# Designing a minibinder for an actinomycete anti-sigma factor antagonist

The target is an anti-sigma factor antagonist from Actinomycetes.

Target sequence: MSLQWHYQSRPDVGILALAGKLGVKDAPILHGAIGWTLYHGTGPLILDLSALTAWTSLGQAAVIESALRLAKAQRRLEIAALPTGYPDLVTDTEHAAIPVHTDVLSALTANHATIEPAGELREWRSAGWPDSDPRTRQPGSARRP

Starting binder sequence: MKKKLSKEVEEYLEAIRKYFENAPKEMKEIFYKGLASGDFLFADVISKEGYDPEEVRKALKELLKEFEKKLQ

Here is the predicted structure of the unmutated complex.
């Protein structure tokens, strides 16, 4: 499955979830999604990797690039559910400090964000986003990017 | 001596072209702005993987010219 994404814009934080594989061919998909979050959102962005099934060193480089892009906009990228068992470029502090959390709940708590979304919720998803993933299922509309 | 780009960098550049051509118009414009306003951060990040950052920057600059024409 090519990389899929789901973005939820909240008043206090954004949540960008990825599903599938993140390799060199998928890096532009992430770049486009990050651009979307820069255009439509503010504040910290939680990158949820819990549905990522594999990633390569070049995919990790794309995540580091994303953190640097957000930092230029005075926004912080934070990771939830970092995959284990690989040498990780994303823990390299030379490029950006990227906080890592066990899961999205922990990331929301650390940012003092509400656990349940309140008020108007804006969300977007790639066309192939898996509808059966309960952690990303939200009441509201699905949008095509 | 000039060398061909590595296979992985060429795959990345082709993936960029494919994404741009297939993206909806609003995504296409946002994607272009991200590349154009970036200082080619990806090139710097992947230098730790042994890729030549100047080679990558040059190739990305040529892609931006191509995309700019397609957006006009």
């Amino acid at each position: 499955m090519s990389l899929q994404w789901h973005y939820q814009s909240r008043p206090d934080v954004g949540i960008l979830a990825l599903a599938g594989k993140l390799g060199v061919k998928d890096a532009p998909i992430l770049h486009g999604a990050i651009g979307w979050t820069l255009y439509h959102g503010t504040g910290p962005l939680i990158l949820d990797l819990s549905a990522l099934t594999a990633w390569t060193s070049l995919g990790q480089a794309a995540v580091i690039e994303s953190a640097l892009r957000l930092a230029k906009a005075q926004r912080r990228l934070e990771i939830a559910a970092l995959p284990t068992g690989y040498p990780d470029l994303v823990t390299d502090t030379e490029h950006a400090a990227i906080p890592v959390h066990t899961d999205v709940l922990s990331a929301l708590t650390a940012n003092h964000a509400t656990i349940e979304p309140a008020g108007e919720l804006r969300e977007w998803r790639s066309a192939g986003w898996p509808d059966s993933d309960p952690r990303t299922r939200q009441p509201g509309s699905a949008r095509r990017p | 001596m000039k060398k061909k780009l590595s296979k992985e960098v060429e795959e990345y550049l082709e993936a960029i072209r494919k994404y741009f051509e297939n993206a909806p118009k609003e995504m296409k414009e946002i994607f272009y702005k991200g590349l154009a306003s970036g200082d080619f951060l990806f090139a710097d990040v992947i230098s730790k993987e042994g890729y030549d950052p100047e080679e990558v920057r040059k190739a990305l600059k040529e892609l931006l010219k191509e995309f700019e024409k397609k957006l006009q």

All structures and effects of sequence changes described here are computed predictions, not measurements.

## The binder's first helix and the target's Pro28

The first mutant applies A15I and I16L to the starting sequence, our working design. Both original residues lie in the first helix and touch target Pro28, and Ala15 also meets target Lys25. The mutant is predicted to bind far worse, with no reliable placement. A branched side chain may crowd the alanine's space, though leucine could also contribute.

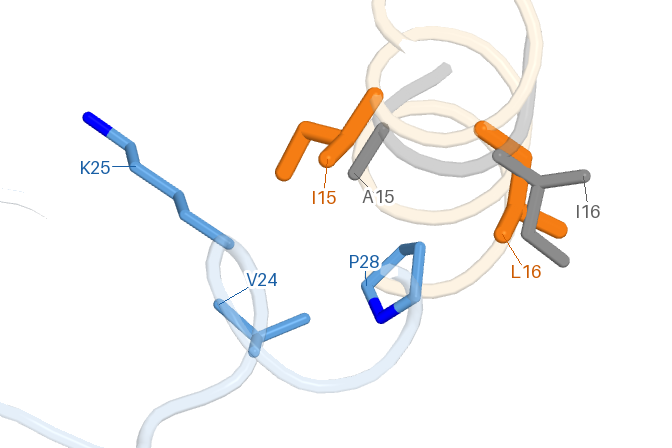
A15I and I16L beside target Val24, Lys25 and Pro28, with old side chains gray, new ones orange and target residues blue. Dashes in these pictures mark polar contacts in a single prediction; the discussion ignores those that don't recur across predictions.

The next mutant combines Y19P, L41V and D44E. Binder Tyr19 covers target Pro28, Ile29 and Gly32. In the third helix, Leu41 meets target Leu68, Arg69 and Lys72, while Asp44 has no lasting contact. The changes are predicted to weaken binding greatly, leaving the complex uncertain. Proline removes a broad ring and probably disturbs the helix, and valine shortens another contact.

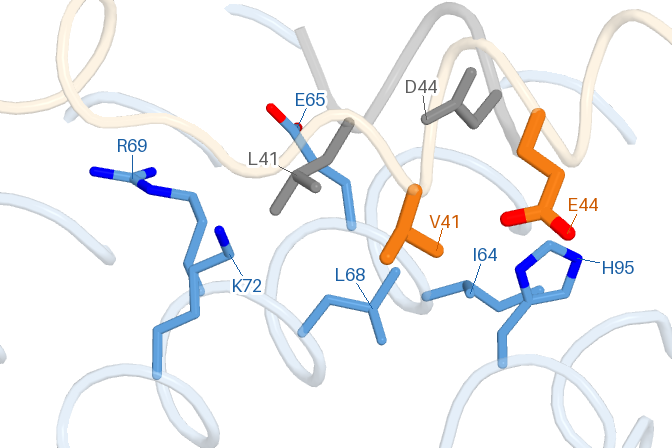
L41V and D44E, overlaid on the earlier pose, near target Glu65, Leu68, Arg69 and Lys72.

Y19D alters the same tyrosine, together with D39W and E49Q. The binder's loop residue Asp39 forms a salt bridge with target Lys72, and Glu49 grazes target Ser57 and Leu89. Binding is predicted to be much worse, and no dependable arrangement emerges. Placing a charge on a nonpolar patch and losing the bridge are both plausible causes.

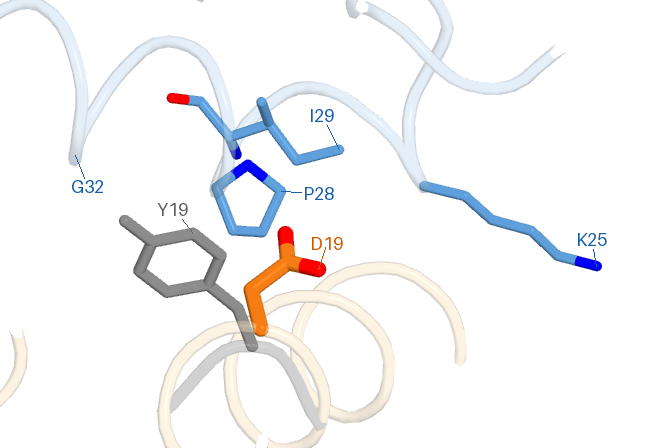
Y19D, overlaid on the earlier pose, beside target Pro28, Ile29 and Gly32.

Y12R, K48D and E49D follow. Binder Tyr12 rests on target Val24, Ala27 and Pro28, Lys48 pairs with target Glu94, and Glu49 is peripheral. This mutant is also predicted to bind far worse, and its position is unresolved. Arginine probably covers the hydrophobic patch poorly, while Asp48 could repel its former partner.

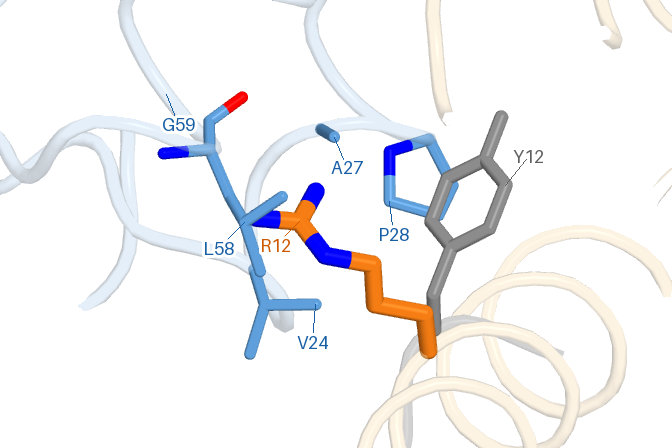
Y12R, overlaid on the earlier pose, near target Val24, Ala27 and Pro28.

Y19N comes with L35V, changing the ring over target Pro28 and a second-helix leucine that touches target His31. The pair is predicted to weaken binding sharply, without a credible docking. Both replacements are smaller, so lost nonpolar surface is a likely explanation.

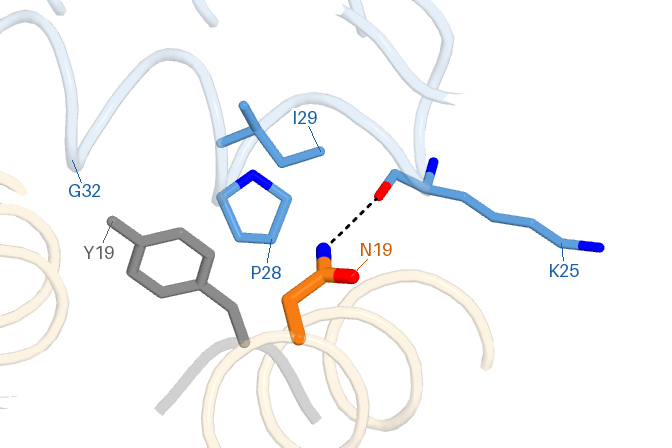
Y19N near target Lys25, Pro28, Ile29 and Gly32.

## The surfaces around target Leu58 and Gly32

I46F and E49G alter the binder's third helix, where Ile46 touches target Leu58 and Glu49 skims Ser57 and Leu89. The mutant is predicted to bind worse. Phe46 still reaches Leu58, but Gly49 has no persistent partner. Binder Val45 loses target Ile64, while binder Leu41 gains Ile64 and Glu65, and binder Glu11 gains Lys25. The larger ring may disturb the fit, or glycine may loosen the helix.

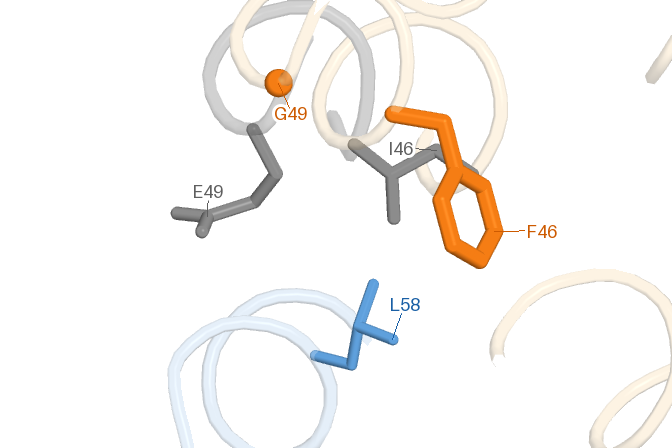
I46F and E49G near target Leu58, with the old binder overlaid on the new pose.

Y19H and I46V change the binder residues over target Pro28 and Leu58, respectively. They are predicted to weaken binding considerably. His19 keeps target Pro28 and Ile29 but loses Gly32, and Val46 only brushes Leu58 and Ala61. Although binder Glu11 gains target Lys25, thinner hydrophobic coverage at both sites probably outweighs it.

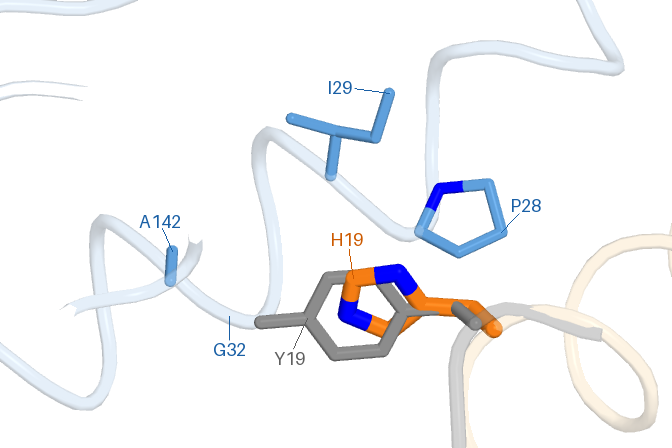
Y19H beside target Pro28, Ile29 and Gly32.

M27E and L35T both lie in the second helix, where Met27 touches target Gly32 and Trp36, and Leu35 meets His31. Much worse binding is predicted, with no trustworthy complex. Both replacements are more polar, and burying glutamate against glycine and tryptophan would probably be costly.

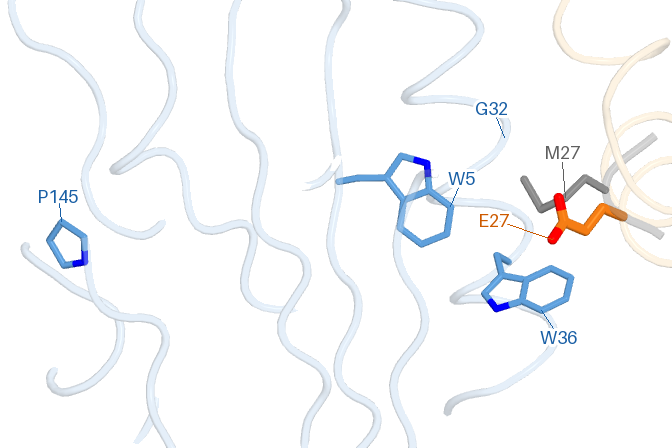
M27E near target Gly32 and Trp36.

I16Y is paired with Y51Q. Binder Ile16 touches target Pro28, and Tyr51, in a loop, touches target Leu58. The changes are predicted to weaken binding. Tyr16 spreads across target Ala27, Pro28 and His31, and binder Phe31 gains a backbone hydrogen bond with His31, but Gln51 disengages. Binder Tyr12, Leu41 and Phe42 lose target Pro28, Leu68 and Ala61, respectively. The new ring may displace its neighbors, or uncovering Leu58 may be the greater cost.

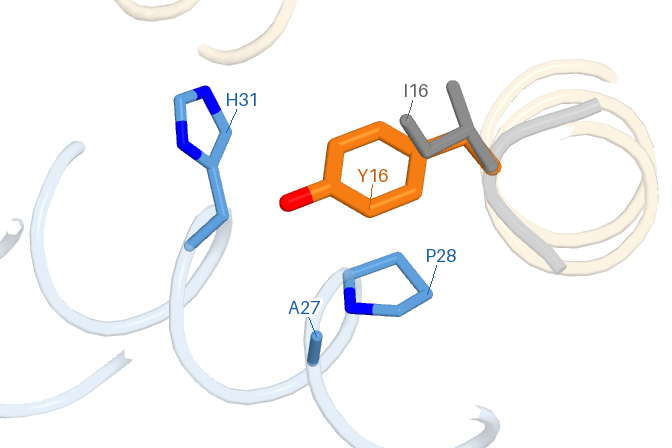
I16Y beside target Ala27, Pro28 and His31.

The next mutant carries E8Q, I16F and F42K. Binder Glu8 touches target Leu58, Ile16 touches Pro28, and Phe42 lies across Ala61, Ala62 and Glu65. It is predicted to bind far worse. The binder moves, with Gln8 leaving Leu58 and Phe16 staying on Pro28. Lys42 makes only a backbone hydrogen bond with Glu65, and binder Tyr12, Leu41 and Val45 lose contacts too. The target's two alanines probably suit a flat nonpolar ring better than a charged chain.

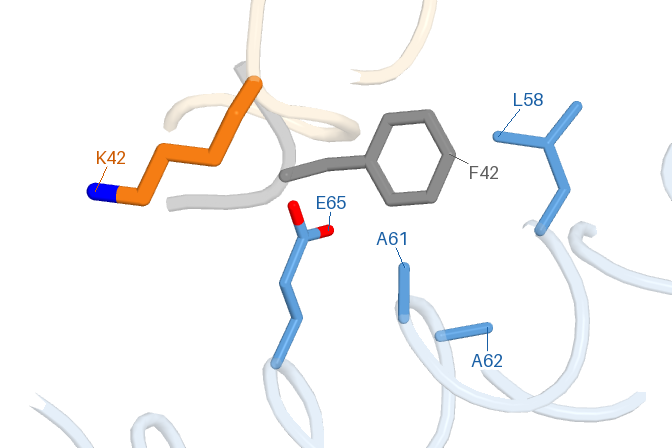
F42K near target Leu58, Ala61, Ala62 and Glu65.

## The binder's second helix and the target's His31

M27I, F31N and E49Q are tested together. Binder Met27 meets target Gly32 and Trp36, Phe31 spans Pro28, His31 and Gly32, and Glu49 lies at the rim. The combination is predicted to weaken binding greatly. The binder settles differently, with Ile27 against target Gly35, Trp36 and Tyr39. Asn31 keeps His31 and hydrogen-bonds to target Arg69, while Gln49 bonds to target Ser57 and touches Leu58. These polar gains apparently cannot replace the lost packing around Gly32.

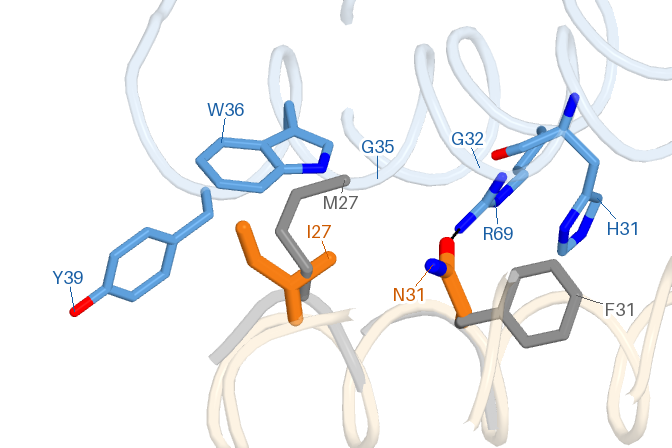
M27I and F31N near target His31, Gly32, Trp36 and Arg69, with the old binder overlaid on the new pose.

A15L and F31M replace two binder residues bordering target Pro28, the alanine that also touches Lys25 and the ring that spans His31 and Gly32. The mutant is predicted to bind much worse and cannot be placed with confidence. Both replacements are nonpolar, which suggests that shape matters: leucine may be too bulky, or methionine too flexible.

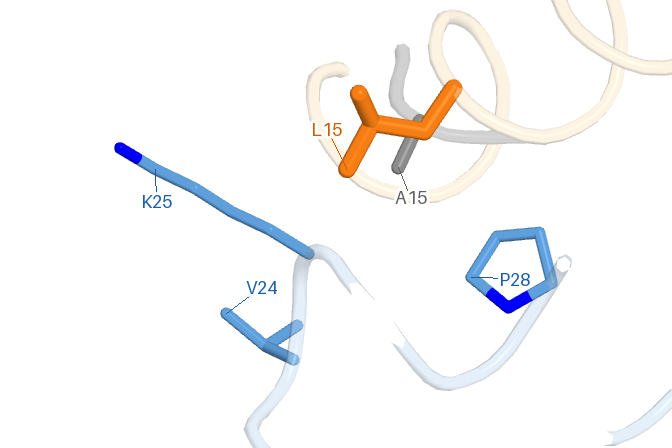
A15L beside target Val24, Lys25 and Pro28.

G34S and E49F change two marginal contacts, binder Gly34 near target His31 and Arg69, and Glu49 near target Ser57 and Leu89. They are predicted to weaken binding. Yet Ser34 hydrogen-bonds to both its neighbors, and Phe49 settles against target Ser57, Ala61 and Leu89. These contacts do not explain the decline.

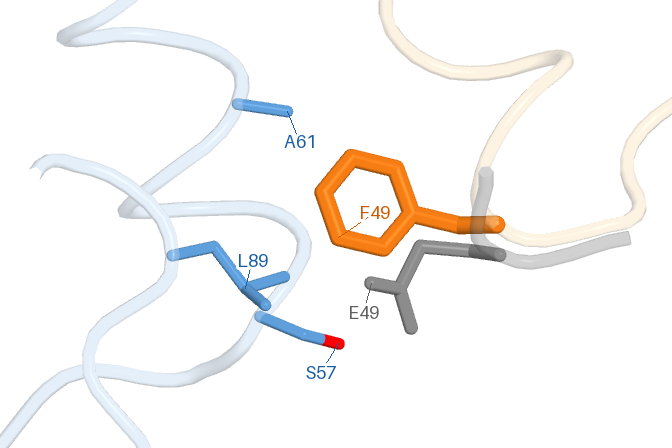
E49F beside target Ser57, Ala61 and Leu89.

G34S returns alongside Y19F, which removes the hydroxyl from the ring over target Pro28, Ile29 and Gly32. This mutant is predicted to bind better and becomes the working design. Phe19 retains all those contacts, Ser34 touches target His31 and hydrogen-bonds to Arg69, and binder Glu26 gains a hydrogen bond to target His40. Phenylalanine may suit the nonpolar patch while serine fills a polar gap, but neither change is tested alone.

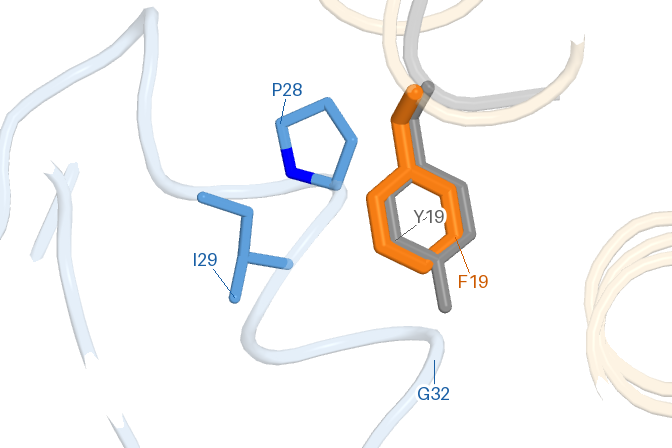
Y19F beside target Pro28, Ile29 and Gly32.

## The binder's periphery and contact helices

Y32F, S37D and F67L are added to this new working design. Binder Tyr32 and Ser37 lie in the second helix and Phe67 in the fourth, and only Ser37 even grazes the target, at Lys72. The changes are predicted to strengthen binding and are all carried forward. None of the new residues holds a lasting target contact. Binder Val45 gains target Glu65, while Phe19 loses Gly32. The contacts offer no clear explanation, so the effect may be indirect.

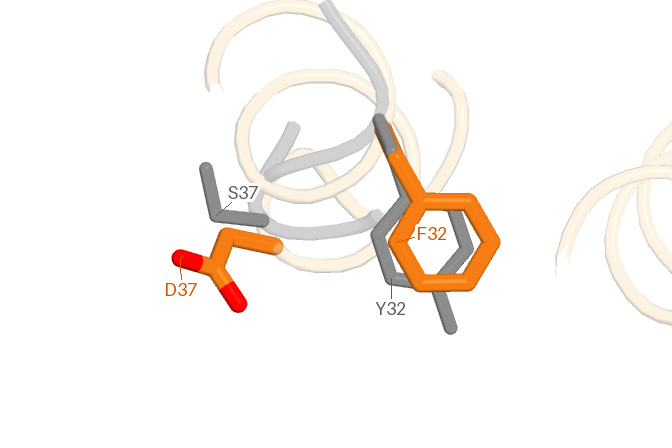
S37D and Y32F, with no target residue close enough to be drawn.

Y12R, F19M and S34G alter binder Tyr12 on target Val24, Ala27 and Pro28, Phe19 on Pro28 and Ile29, and Ser34, now hydrogen-bonded to both His31 and Arg69. The mutant is predicted to bind far worse, with no well-defined complex, and is set aside. Removing both rings and the serine hydroxyl probably strips away too much, though their shares cannot be separated.

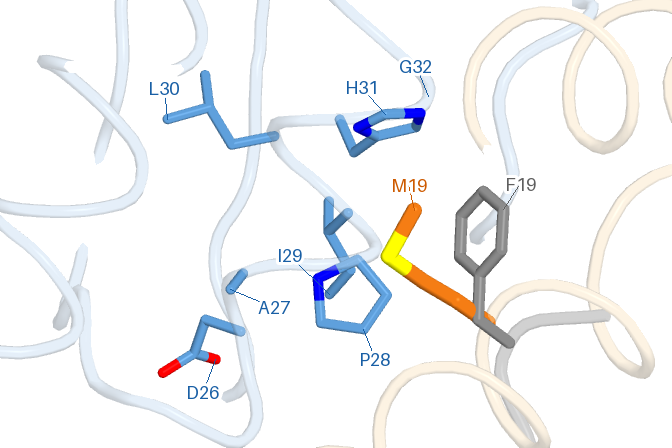
F19M, overlaid on the earlier pose, near target Pro28, Ile29 and Gly32.

## What the target asks of a binder

The best design carries Y19F, Y32F, G34S, S37D and F67L. It is predicted to bind better than the start, through a confidently modelled interface.

Final binder sequence: MKKKLSKEVEEYLEAIRKFFENAPKEMKEIFFKSLADGDFLFADVISKEGYDPEEVRKALKELLKELEKKLQ

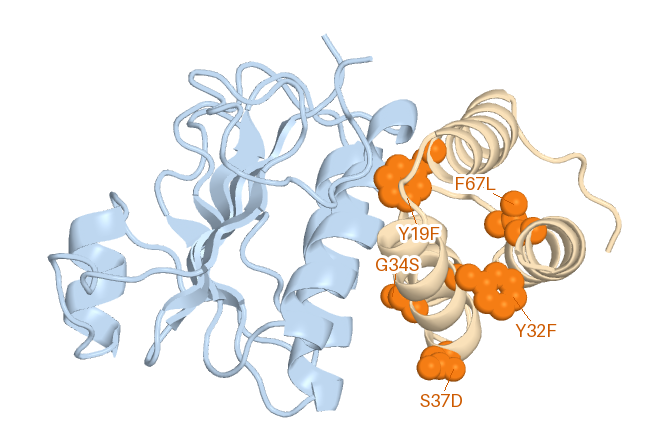
The final complex, with the target pale blue, the binder pale orange and side chains that differ from the start as orange spheres.

Because every mutant combines changes, preferences at single positions remain inferences. The predictions favor close nonpolar coverage of the target helix running from Val24 to His40. Around target Pro28, this means six-membered aromatic rings at binder positions 12, 19 and 31, a small alanine at 15 and isoleucine at 16. Binder Met27 and Ile30 extend the coverage to target Trp36, and Leu35 meets target His31.

On the target helix bearing Leu58, Ala61 and Ala62, the predictions favor keeping binder Phe42, Val45, Ile46 and Tyr51. Polar groups appear best suited to polar partners, as with binder Ser34 at target His31 and Arg69, and binder Glu26 at target His40.

The predictions argue against charges on the nonpolar patches, proline in a contact helix, extra bulk at binder positions 15 and 16, and giving up aromatic packing for new hydrogen bonds.